Student: A tyrosine on one of the target's strands lies against several binder residues at once, so I'd like to start there. The target is a single-stranded DNA-binding protein from Betaproteobacteria: MINIEVKSTEVSTKSGNSARTGKPYSIREQVGVYAFLHDRDGKPNPYPTRITVILRDEQEPYPVGLYTLAPESLYADRFAQLSLGPVLRPVAGQKSTIKAA

The starting design is a 90-residue minibinder: GEEAEKIIELLLDVHRKNAFKLYSLQFKLEEEAEKEKDEGMKLILKEGAKYLDRFANANYSDRELAEEFYKLMAKIFSDEDIEKEVKALQ

Tutor: That is target Y25, met by binder D38, M41, I44 and I76. All structures here are computed, and each effect on binding is a model's judgement of the interface, never a measurement.

Student: The first mutant combines E36->D, L43->Q and I76->H. Binder E36 grazes target R20, L43 rests on target I27, E29 and I54, and I76 on target S18 and Y25. What happens?

Tutor: It is predicted to bind far worse, with no reliable placement on the target. Making two greasy contact residues polar may be responsible, though the substitutions can't be separated.

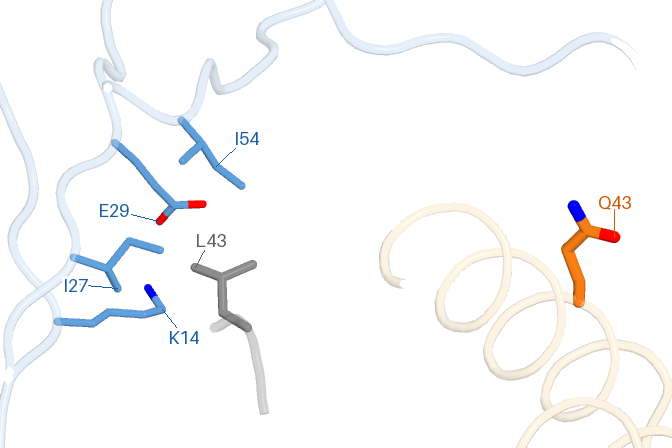
L43->Q overlaid on the earlier pose near target K14, I27, E29 and I54, with the old side chain gray, the new orange and the target blue. Throughout, dashed lines are the polar contacts of just the one model drawn; the text follows the consensus of the predictions, so the two can differ.

Student: What about G40->Y, I44->L and Y51->F in helix 3? G40 skims target K14, Y25 and I27, I44 sits against target Y25 and I27, and Y51 brushes target R56.

Tutor: Predicted binding is much worse, and the docking becomes uncertain. Perhaps a tyrosine cannot fit where glycine lies so close to the target.

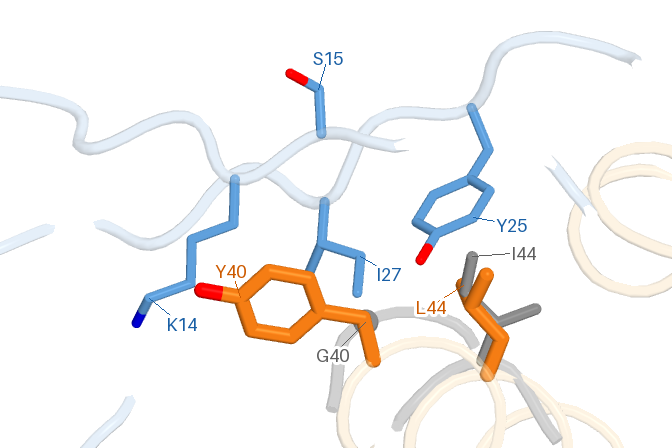
G40->Y and I44->L near target K14, Y25 and I27.

Student: And R54->Q alone? That helix 3 arginine leans on target Y75.

Tutor: The prediction hardly moves. Glutamine still meets Y75, as binder D53 now does, so the positive charge seems dispensable.

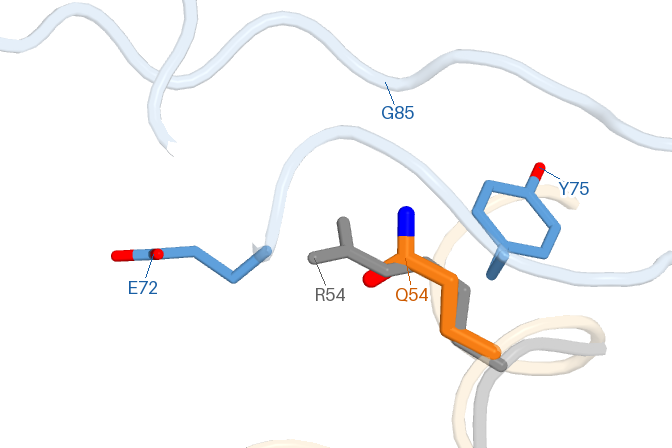
R54->Q near target E72, Y75 and G85.

Student: Take F27->L, M41->L and I44->A. Binder F27 lies against target R78, M41 against target S18 and Y25, and I44 against target Y25 and I27.

Tutor: This mutant is predicted to bind worse. L27 only grazes R78, L41 lacks methionine's backbone hydrogen bond to Y25, and A44 no longer reaches Y25. Neighboring contacts shift too. Thinner coverage of the tyrosine is a plausible cause.

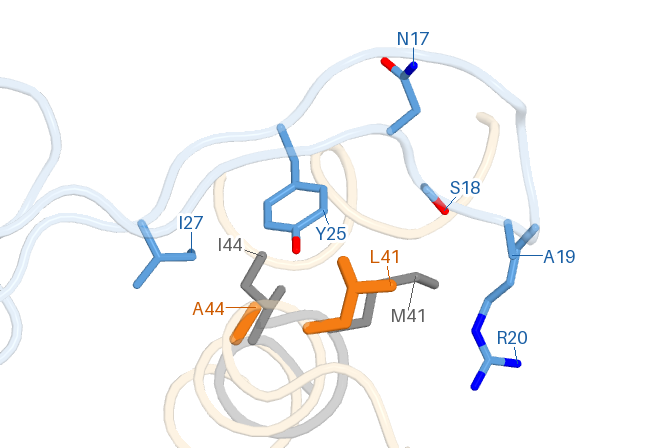
M41->L and I44->A near target S18, Y25 and I27.

Student: How do D38->L, I76->F and F77->N fare? Binder D38 hydrogen-bonds to target Y25, I76 touches that ring and target S18, and F77 rests on target R20.

Tutor: Far worse in predicted binding, with no trustworthy pose. Leucine cannot make aspartate's side-chain hydrogen bond, but any of the three could be responsible.

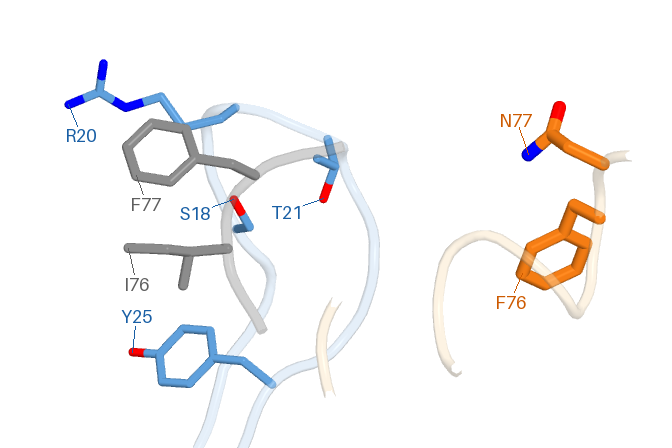
I76->F and F77->N overlaid on the earlier pose near target S18, R20 and Y25.

Student: Suppose we combine F27->D, E39->W and I76->N. F27 meets target R78, E39 brushes target K14, and I76 covers target S18 and Y25.

Tutor: That is predicted to bind much worse, and no clear complex emerges. Histidine, phenylalanine and asparagine at 76 all accompany large losses, suggesting isoleucine's shape matters, though none comes alone.

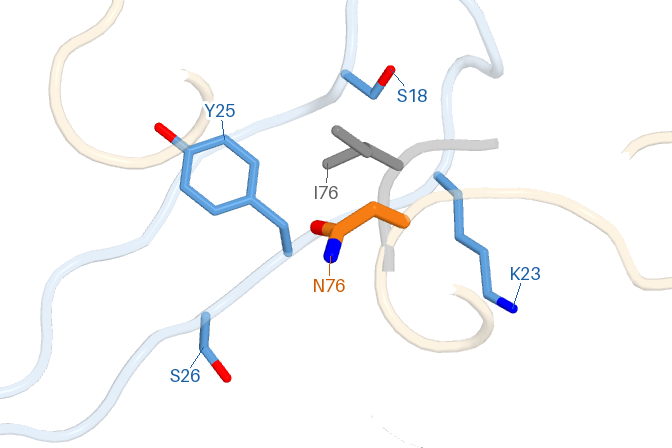
I76->N near target S18, Y25 and S26.

Student: What does E68->Q do? This helix 4 glutamate lies against target R56.

Tutor: It is predicted to bind better and becomes the current lead. Q68 stays against R56 and hydrogen-bonds to target E58. The amide probably helps because it can donate a hydrogen bond to an acid that glutamate would repel. Binder K71 loses its salt bridge to E58, while binder R54 gains a hydrogen bond to the backbone of target E72.

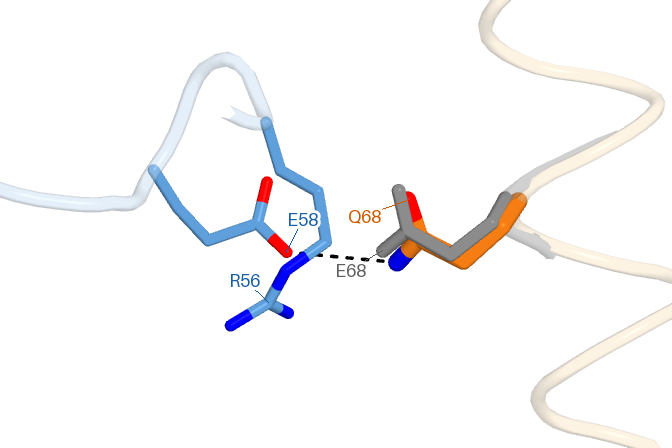
E68->Q near target R56 and E58.

Student: On that lead, what about Q26->E? Binder Q26, in helix 2, only grazes target R78.

Tutor: Predicted binding is about the same, so it isn't kept. E26 brushes target A76 and forms no salt bridge with the arginine.

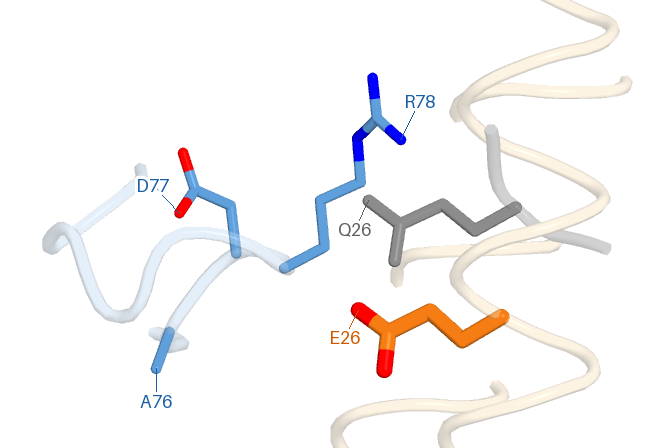
Q26->E near target A76, D77 and R78.

Student: Consider Y23->L, L43->K and Y51->I. Binder Y23 touches target R78, L43 covers target I27, E29 and I54, and Y51 skims target R56.

Tutor: The model predicts worse binding. L23 still meets R78, I51 has no lasting contact, and binder Q26 gains a hydrogen bond to R78. K43 forms a salt bridge with E29, but leaves both isoleucines and approaches positive target K14. The new ion pair may not repay that.

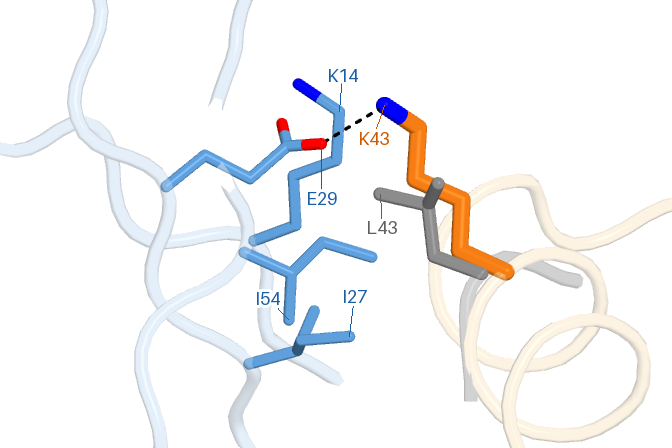
L43->K near target K14, I27, E29 and I54.

Student: And F27->W, M41->I and L72->V? Binder F27 now lightly touches target R78, M41 lies on target S18 and Y25, and L72 brushes target I27.

Tutor: They are predicted to bind far worse together, without a dependable pose. Isoleucine and valine branch near the backbone and may suit these helices poorly, but no contacts are available to explain the loss.

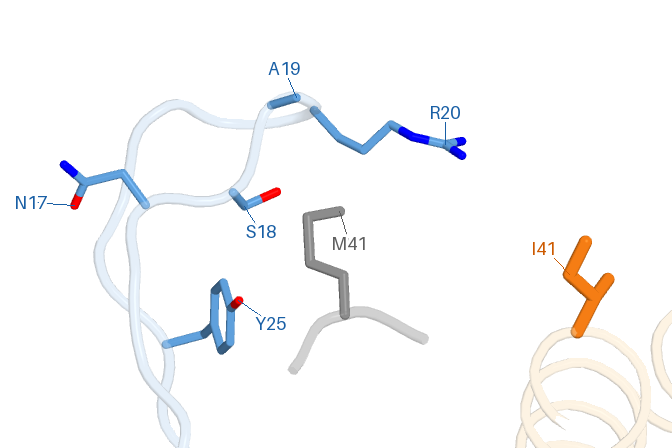
M41->I overlaid on the earlier pose near target S18, R20 and Y25.

Student: What about F77->H alone, in the loop against target R20?

Tutor: Predicted binding gets much worse. Histidine still touches R20, so the contacts don't explain it. Possibly phenylalanine's larger, nonpolar ring is a better partner for arginine's flat, charged end.

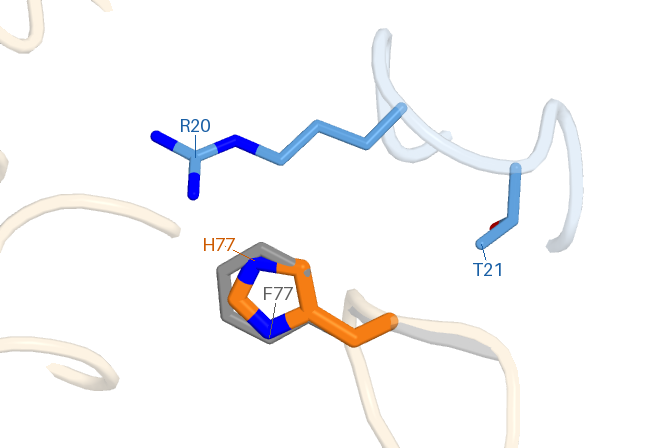
F77->H near target R20 and T21.

Student: And K71->S? In the current lead, this helix 4 lysine just brushes target E58.

Tutor: There is no real change in predicted binding. Serine grazes target D57 instead. With its salt bridge already gone, the lysine apparently contributes little.

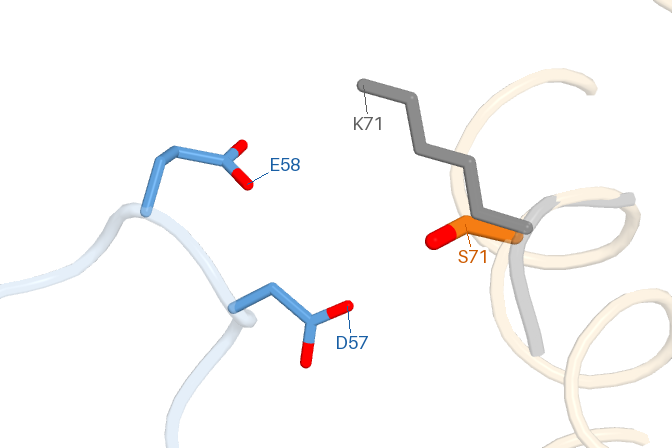
K71->S near target D57 and E58.

Student: Does R54->Q act differently now that the arginine both touches target Y75 and hydrogen-bonds to target E72's backbone?

Tutor: Again the prediction is level. Q54 keeps Y75 and drops the hydrogen bond, which suggests that bond isn't why E68->Q helps.

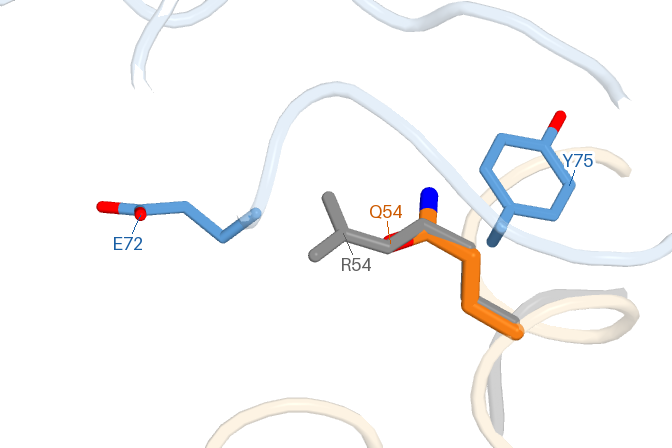
R54->Q near target E72 and Y75.

Student: What follows from D38->N, G40->Q and Q68->R? D38 hydrogen-bonds to target Y25, G40 skims target K14, Y25 and I27, and Q68 meets target R56 and E58.

Tutor: The mutant is predicted to bind far worse and has no settled position. Crowding at 40, an altered bond to Y25, or repulsion from R56 could each contribute.

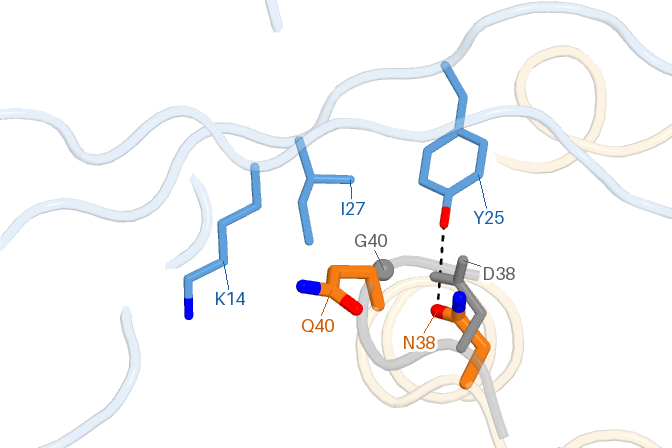
G40->Q and D38->N near target K14, Y25 and I27.

Student: How about Q26->E, M41->E and F55->L? Binder Q26 grazes target R78, M41 lies on target S18 and Y25, and F55 makes no lasting target contact.

Tutor: This one is predicted to bind better, and all three carry forward into the current lead. E41 keeps the packing and backbone hydrogen bond with Y25, adding a salt bridge to target R20 and a hydrogen bond to target A19's backbone. E26 now pairs with R78, binder E36 pairs with R20, and L55 stays off the target. Since Q26->E alone changes little, E41 is a tempting explanation, but nothing isolates it from L55.

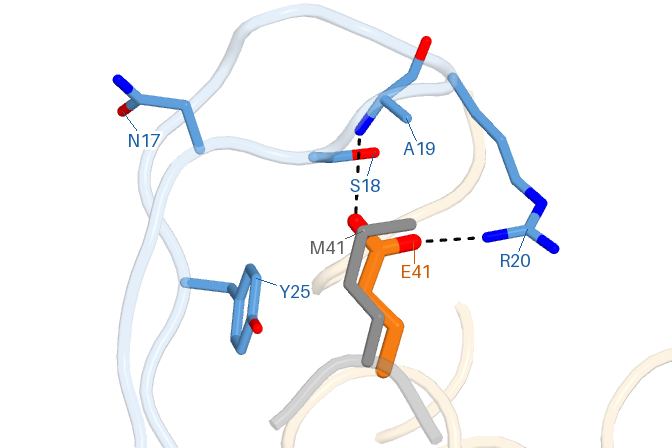
M41->E near target A19, R20 and Y25.

Student: Then what does E41->K do, given that glutamate's contacts with target A19, R20 and Y25?

Tutor: It is predicted to bind much worse, with no credible docking. Lysine probably repels R20. Neutral methionine is tolerated here, so the damage likely goes beyond losing a salt bridge.

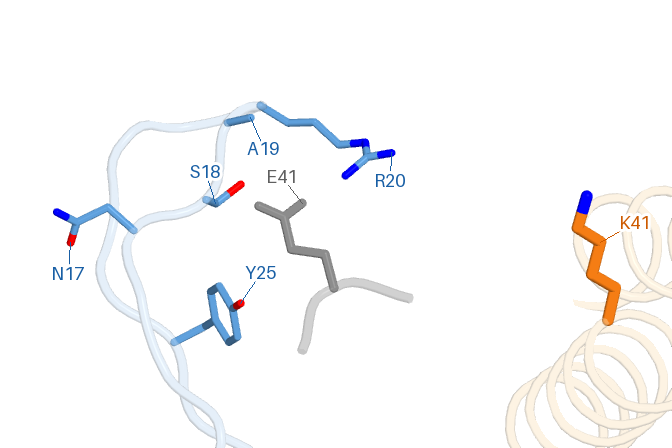
E41->K overlaid on the earlier pose near target A19, R20 and Y25.

Student: Which design is best overall?

Tutor: The one carrying Q26->E, M41->E, F55->L and E68->Q. It is predicted to bind far better than the start, with a confidently modelled interface: GEEAEKIIELLLDVHRKNAFKLYSLEFKLEEEAEKEKDEGEKLILKEGAKYLDRLANANYSDRELAEQFYKLMAKIFSDEDIEKEVKALQ

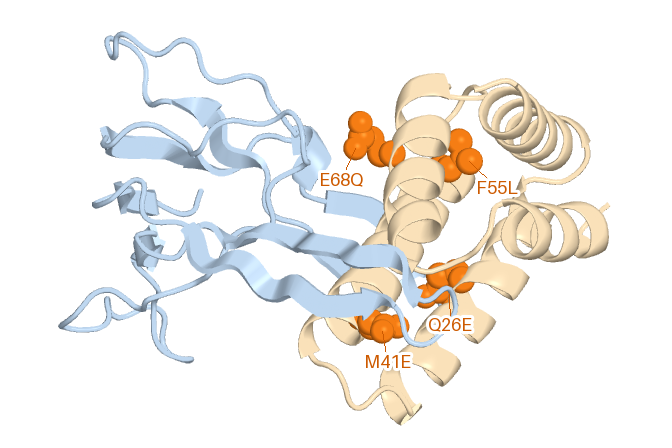
The final complex, with the target pale blue, the binder pale orange and side chains that differ from the start as orange spheres.

Student: So what does this target want from a binder?

Tutor: The predictions favor surrounding target Y25 with binder D38's hydrogen bond and isoleucines at 44 and 76, with L43 on target I27 and a small residue at 40. That evidence comes from combined substitutions, so it is tentative.

They also favor acids around the target's arginines: binder E32, E36 and E41 at R20, and E26 and E30 at R78, with binder F77 against R20 and Y23 and F27 against R78. Near target R56 and E58, a neutral amide at binder 68 does better than an acid. Binder positions 54 and 71 tolerate the smaller polar residues tried.

The clearest things to avoid are lysine at 41 and histidine at 77, each facing target R20 and each enough for a large predicted loss. Bulk at 40 and polar residues at 43 or 76 also look unfavorable.